The target is a glucagon receptor-like protein from birds (Neognathae), and the sequence used here may be a single domain of it. Its binding site combines one face of a helix with neighbouring loops, offering aromatic and aliphatic side chains alongside polar and charged ones.

Target sequence: MGRPPLLSRVLRGTEDRSAQATLLAWHQYRLTCEQHLRLAPPSPGPVCNRSFDLYACWGDGTPNSTVTVPCPSYLPWHHRVQGGVVVRRCGPDGRWETDESGRTWQDNSQCEDTAPGQPLQ

The starting design, a 68-residue minibinder: QKKKSFFSKKSKEEIEELKKIVEEILENMKDPEDVEEFRELLEDSLEQGDFNLELVLQAFVRAWQKSQ

Modelled complex:
Amino acid sequence: MGRPPLLSRVLRGTEDRSAQATLLAWHQYRLTCEQHLRLAPPSPGPVCNRSFDLYACWGDGTPNSTVTVPCPSYLPWHHRVQGGVVVRRCGPDGRWETDESGRTWQDNSQCEDTAPGQPLQ
Amino acid sequence: QKKKSFFSKKSKEEIEELKKIVEEILENMKDPEDVEEFRELLEDSLEQGDFNLELVLQAFVRAWQKSQ
């Protein structure tokens, strides 16, 4: 049986990003997000407002919808969650829905690290 | 699986411990300008107990632990 070269498998995501690389990626993610949000045109009607919330980059949300964004690319294990999303709900009044504590509800469970080792929870 | 309940917010003691670990890690990094900006974010956000900051800090600590 043929097998792919070892280097190709390593490059395809058998290694997590180091702590220093994670910090640099987070800074780049933040700068890119803030620039995109600043330059995006204003929405013509009520929307759930765009923001960088320290974790993920949200564009304007359509009222009465489920809104998703990809798992943040700066996560050290991003190669394991490339198909996952962070989820929010935008209410019919153009306000992000909140949990019982009054904080914006979000579901980041698809972006948690599930590889051997410790889950984030 | 949602972690958003009355009990998802960390105590101030737990967040302070996480901050201490992150600051220790940051001291071992070579780019002081990027490190200092992140440290300032920690200080500004610690008092508010921001859950999203906690997610970012835990990812950073996880990356550090795996590289040990």

The binder meets the site mainly through its second and third helices. Each trial makes substitutions in the best design so far, called the reference, and is compared with it. All structures and effects on binding described here are computed, not measured.

Trial 1 changes binder Met29 to Trp and Arg62 to Lys, and predicted binding is essentially unchanged. The tryptophan keeps target Gln20 and Leu23 but gives up Ala19. Like arginine, the lysine lies against target Trp77 and forms a salt bridge with Asp113, suggesting that either positive side chain can serve. The starting design remains the reference.

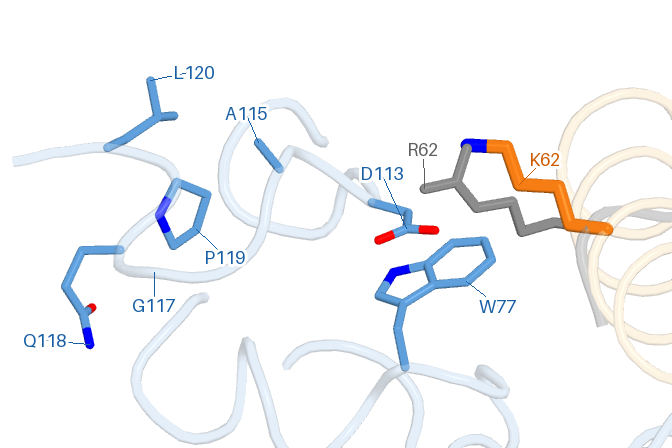
Arg62 to Lys near target Trp77 and Asp113, with the old side chain in gray, the new one in orange and target residues in blue. These views use one predicted model apiece and draw its polar contacts as dashes; the text counts only contacts that most of the models share.

In trial 2, Gln1 to Arg and Leu55 to Met put the binder far behind in the prediction. Gln1 has no steady partner in the reference, while Leu55, on the third helix, rests against target Tyr55. Flexible methionine may fit that ring less well than branched leucine, but the variant cannot be placed reliably enough to tell.

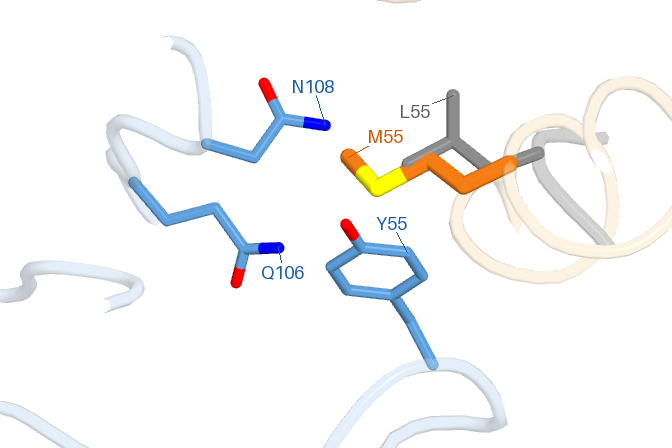
Leu55 to Met, with target Tyr55, Gln106 and Asn108.

Trial 3 pairs Ile25 to His with Asp50 to Ser, and the predicted effect is negative. Binder Ile25, in the first helix, only grazes target Ala19, and binder Asp50 touches target Leu54. The new binding geometry is uncertain; a polar histidine might disturb the binder's own packing.

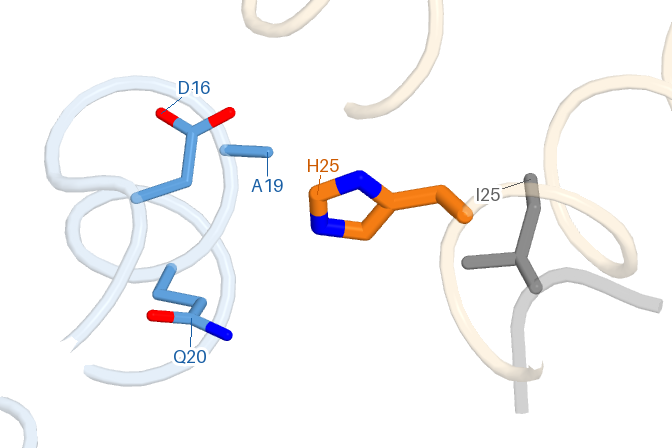
Ile25 to His, with target Asp16, Ala19 and Gln20.

With Asn52 to His and Phe60 to Tyr, trial 4 is predicted to bind far worse. In the reference, Asn52 hydrogen bonds to target Asp53, including its backbone, and to Gln106, while binder Phe60 meets target Leu23. No dependable arrangement emerges for the variant. Histidine may be unable to reproduce asparagine's hydrogen bonds, and tyrosine's hydroxyl may sit poorly on a nonpolar patch.

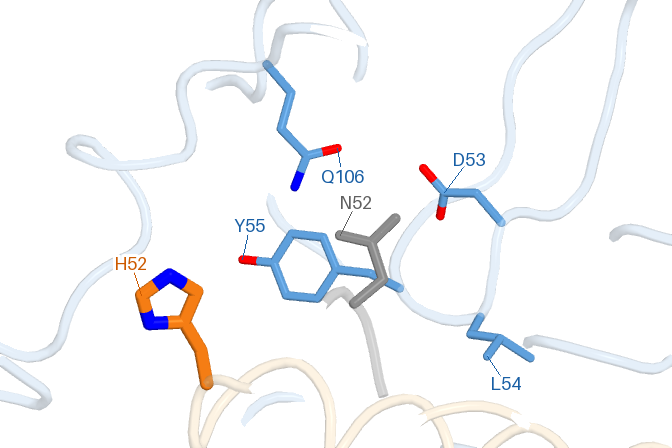
Asn52 to His, laid onto the reference pose, with target Asp53, Tyr55 and Gln106.

Trial 5 introduces Ile25 to Tyr and Phe60 to Pro, and predicted binding is greatly reduced. The variant's contacts are unresolved. Proline removes the ring that lies against target Leu23 and cannot donate a backbone hydrogen bond, so it plausibly disrupts the third helix. The bulkier tyrosine near target Ala19 could also contribute.

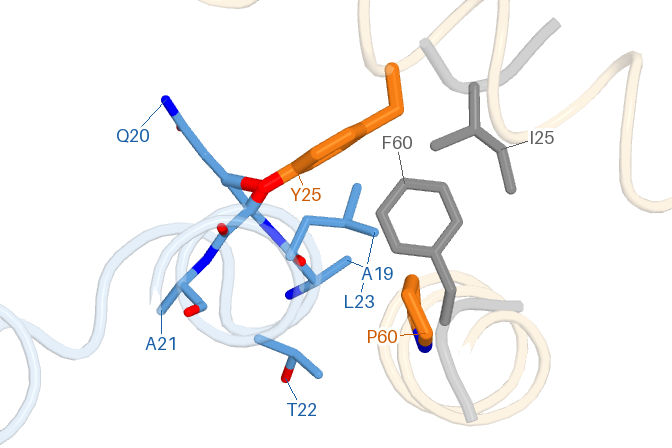
Phe60 to Pro and Ile25 to Tyr, with target Ala19, Thr22 and Leu23.

Lys2 to Tyr and Ala59 to Gln, in trial 6, have a strongly negative predicted effect. Beforehand, binder Lys2 touches target Trp105, and binder Ala59 sits against target Trp77. Alanine lets a helix approach an aromatic ring closely, so glutamine may be too large, though there is no trustworthy model of the new complex to confirm it.

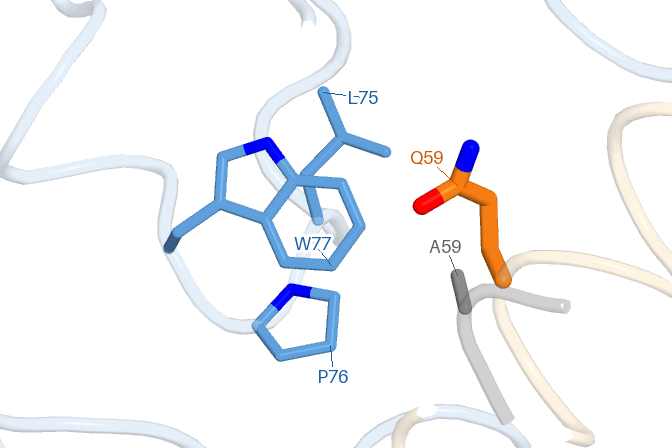
Ala59 to Gln, with target Leu75, Pro76 and Trp77.

Trial 7, Lys9 to Trp with Val56 to Tyr, comes out far behind in the prediction. Binder Lys9 merely brushes target Arg103, whereas binder Val56 nestles against target Trp26 and Tyr55. The variant finds no clear placement, perhaps because a space suited to valine cannot hold another ring.

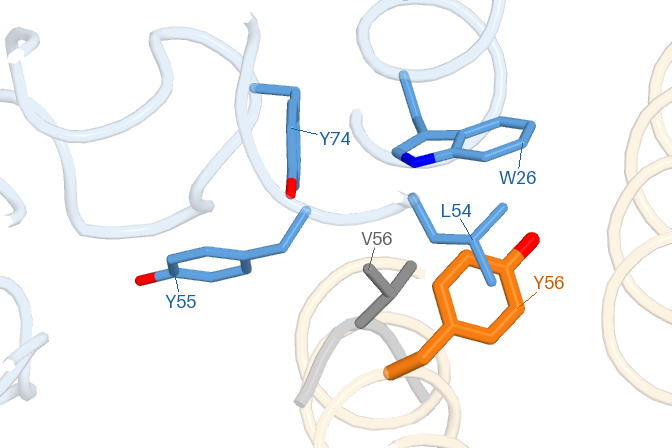
Val56 to Tyr, laid onto the reference pose, with target Trp26, Tyr55 and Tyr74.

Trial 8 changes Phe6 to Gln and Met29 to Phe, and predicted binding is improved. Binder position 6 has no lasting target contact either way. In the loop at position 29, phenylalanine keeps target Ala19 and Gln20 but loses Leu23. Its rigid ring may suit that surface, though the contacts do not clearly explain the gain. Both substitutions enter the new reference.

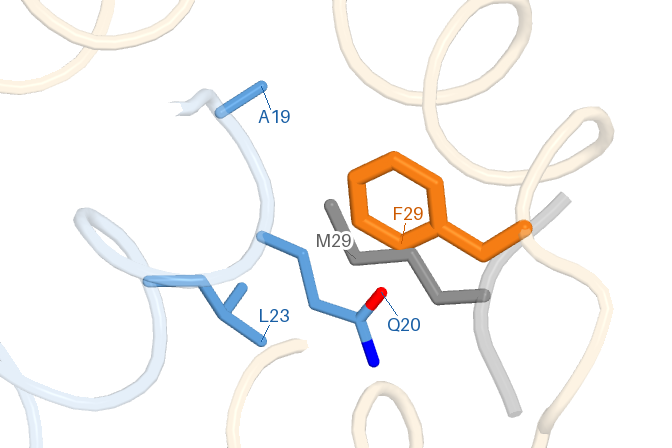
Met29 to Phe, with target Ala19, Gln20 and Leu23.

In trial 9, Glu37 to Met and Phe38 to Val give a design predicted to bind worse. Both sit on the binder's second helix. Methionine still touches target His27 and adds Leu23, but loses glutamate's hydrogen bond to the histidine. Valine keeps target Leu23 yet falls short of Trp26, which phenylalanine reaches.

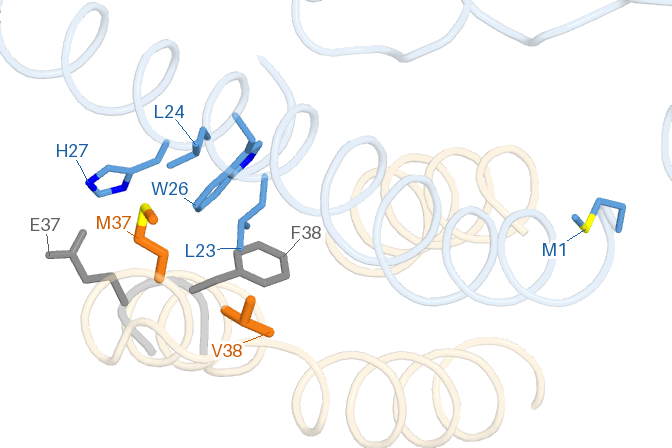
Glu37 to Met and Phe38 to Val, with target Leu23, Trp26 and His27.

Trial 10 makes Glu37 to Leu and Phe38 to Ile, and predicted binding is sharply reduced. Again the hydrogen bond to target His27 and the ring contact with Trp26 disappear. This stretch appears to need a polar partner, an aromatic ring or both, although the contacts leave the larger drop unexplained.

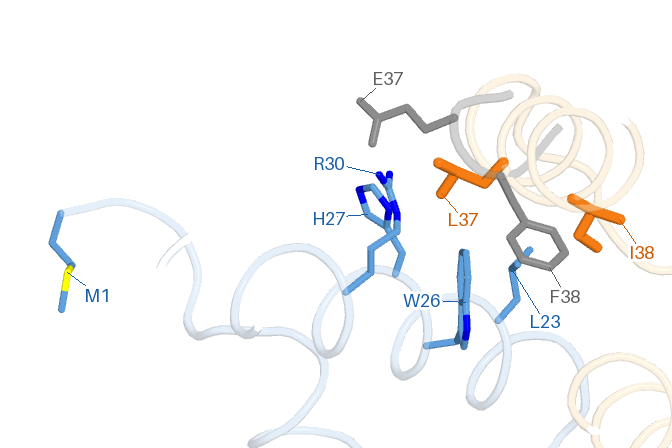
Phe38 to Ile and Glu37 to Leu, with target Leu23, Trp26, His27 and Arg30.

For trial 11, Phe7 to Gly and Arg62 to Ile, the predicted effect is negative. Glycine gives up the binder loop's contact with target Arg103. Isoleucine stays against target Trp77 but loses Gln118 and the salt bridge to Asp113. Either the missing ring or the missing charge could be responsible.

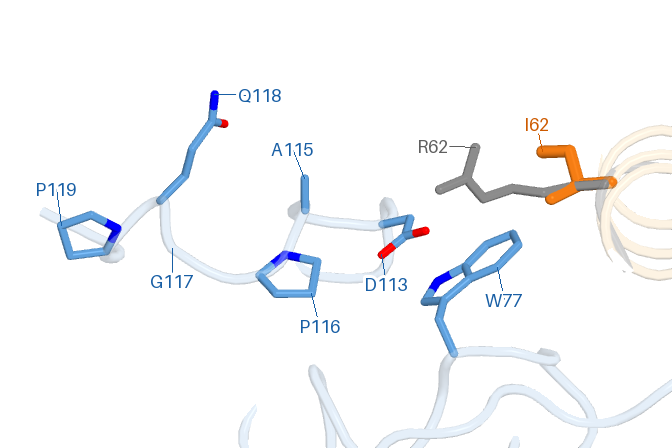
Arg62 to Ile, with target Trp77, Asp113 and Gln118.

Trial 12 combines Val35 to Glu with Phe60 to Met and comes out behind in the prediction. Glutamate loses valine's faint touch on target Leu23. Methionine keeps that leucine while trading target Ala19 for Thr22. Binder Phe29 and Trp64 also leave Ala19 as binder Ile25 gains it, so poorer packing around this target alanine is one possible cause.

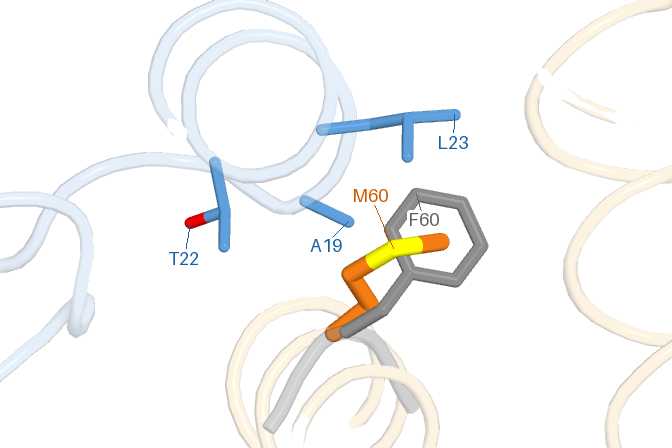
Phe60 to Met, with target Ala19, Thr22 and Leu23.

With Phe7 to Tyr and Phe60 to Leu, trial 13 is predicted to bind better. Tyrosine preserves the contact with target Arg103. Leucine holds target Ala19 and Leu23 and adds Thr22, suggesting that its branched shape fits this helix face well. Contacts shift elsewhere too, with binder Gln6 reaching target Asp107, so neither substitution can take sole credit. This design becomes the reference.

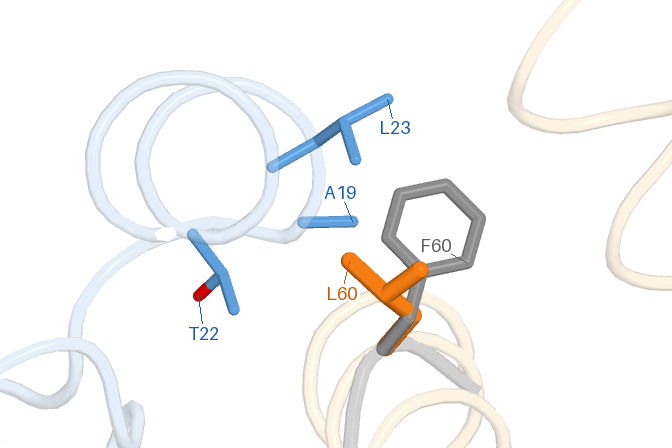
Phe60 to Leu, with target Ala19, Thr22 and Leu23.

Trial 14, Leu41 to Ile and Arg62 to His, leaves predicted binding about the same. Isoleucine retains target Trp26 but not Leu54. Histidine lies against target Trp77 and replaces the salt bridge to Asp113 with a hydrogen bond, hinting that a polar link may suffice there. Neither substitution is kept.

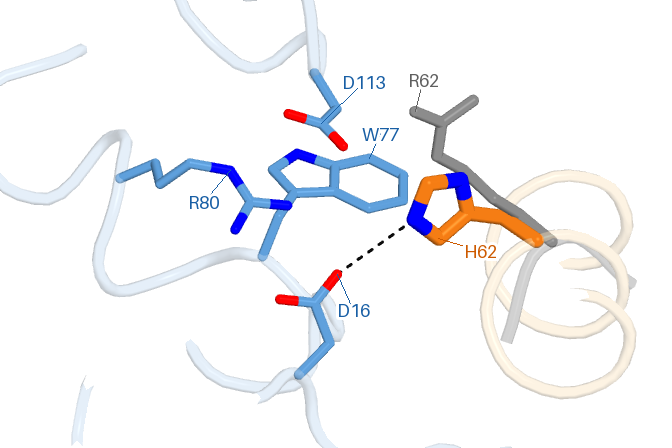
Arg62 to His, with target Trp77, Arg80 and Asp113.

In trial 15, Ser8 to Gly and Glu23 to Arg bring the binder out ahead in the prediction. Neither position, one in the opening loop and one in the first helix, steadily touches the target before or after. Elsewhere, binder Leu55 gains target Asn108, binder Phe29 moves from target Leu24 to Ala19, and binder Ile25 leaves that alanine. The benefit may be indirect, through loop flexibility or charge. Both substitutions are carried forward.

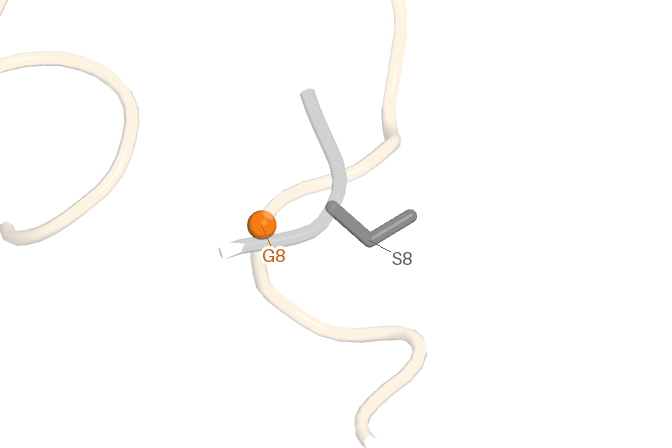
Ser8 to Gly, with the old binder laid onto the new pose and no target residue close enough to draw.

Trial 16 changes Leu46 to Ile and Phe51 to Pro, and predicted binding is reduced. Isoleucine loses a marginal contact with target Leu54, while proline settles against target Arg103. The binder shifts on the site, and its Asp34 loses both target Leu24 and a backbone hydrogen bond to target His27. Proline early in the third helix may alter how the helices are presented.

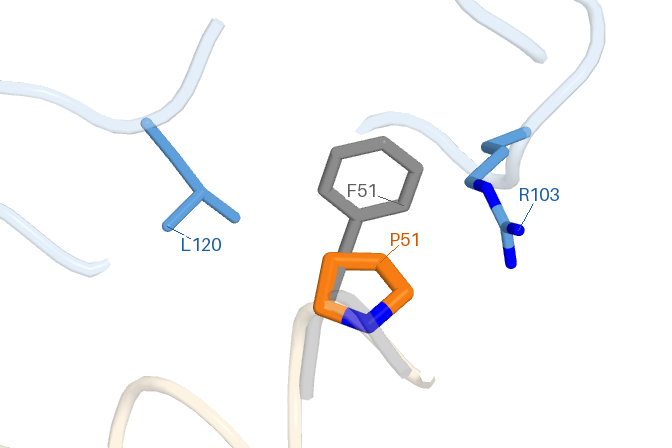
Phe51 to Pro, with target Arg103 and Leu120.

The best design overall is the one from trial 15, carrying Phe6 to Gln, Phe7 to Tyr, Ser8 to Gly, Glu23 to Arg, Met29 to Phe and Phe60 to Leu. It is predicted to bind far better than the start, and its interface is modelled with confidence.

Final sequence: QKKKSQYGKKSKEEIEELKKIVREILENFKDPEDVEEFRELLEDSLEQGDFNLELVLQALVRAWQKSQ

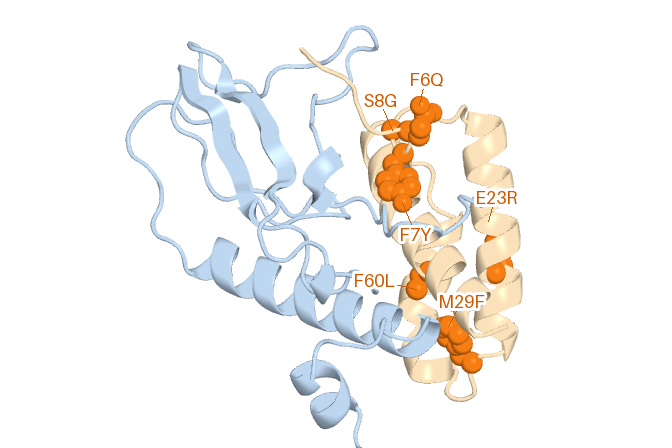
The final complex, with the target in pale blue, the binder in pale orange and side chains that differ from the start as orange spheres.

What does this target want from a binder? Because the substitutions come in pairs, preferences at single positions are inferences. Along the target helix, the predictions favor well-fitted hydrophobic side chains: binder Phe29 and Leu60 over target Ala19 and Leu23, and binder Phe38 and Leu41 against target Trp26. Toward the target's aromatic loops they favor compact nonpolar ones, with binder Leu55 and Val56 on target Tyr55 and binder Ala59 against target Pro76 and Trp77.

Around that core, the predictions favor matched polar groups. Binder Asn52 hydrogen bonds to target Asp53 and Gln106, and binder Glu37 touches target His27 while forming a salt bridge with Arg30. Binder position 62 appears to accept Arg, Lys or His, each able to engage target Asp113. The changes to avoid, as far as the predictions go, are proline in the third helix, large side chains at binder positions 56 and 59, smaller branched replacements for Phe38, and nonpolar residues at 37 and 62.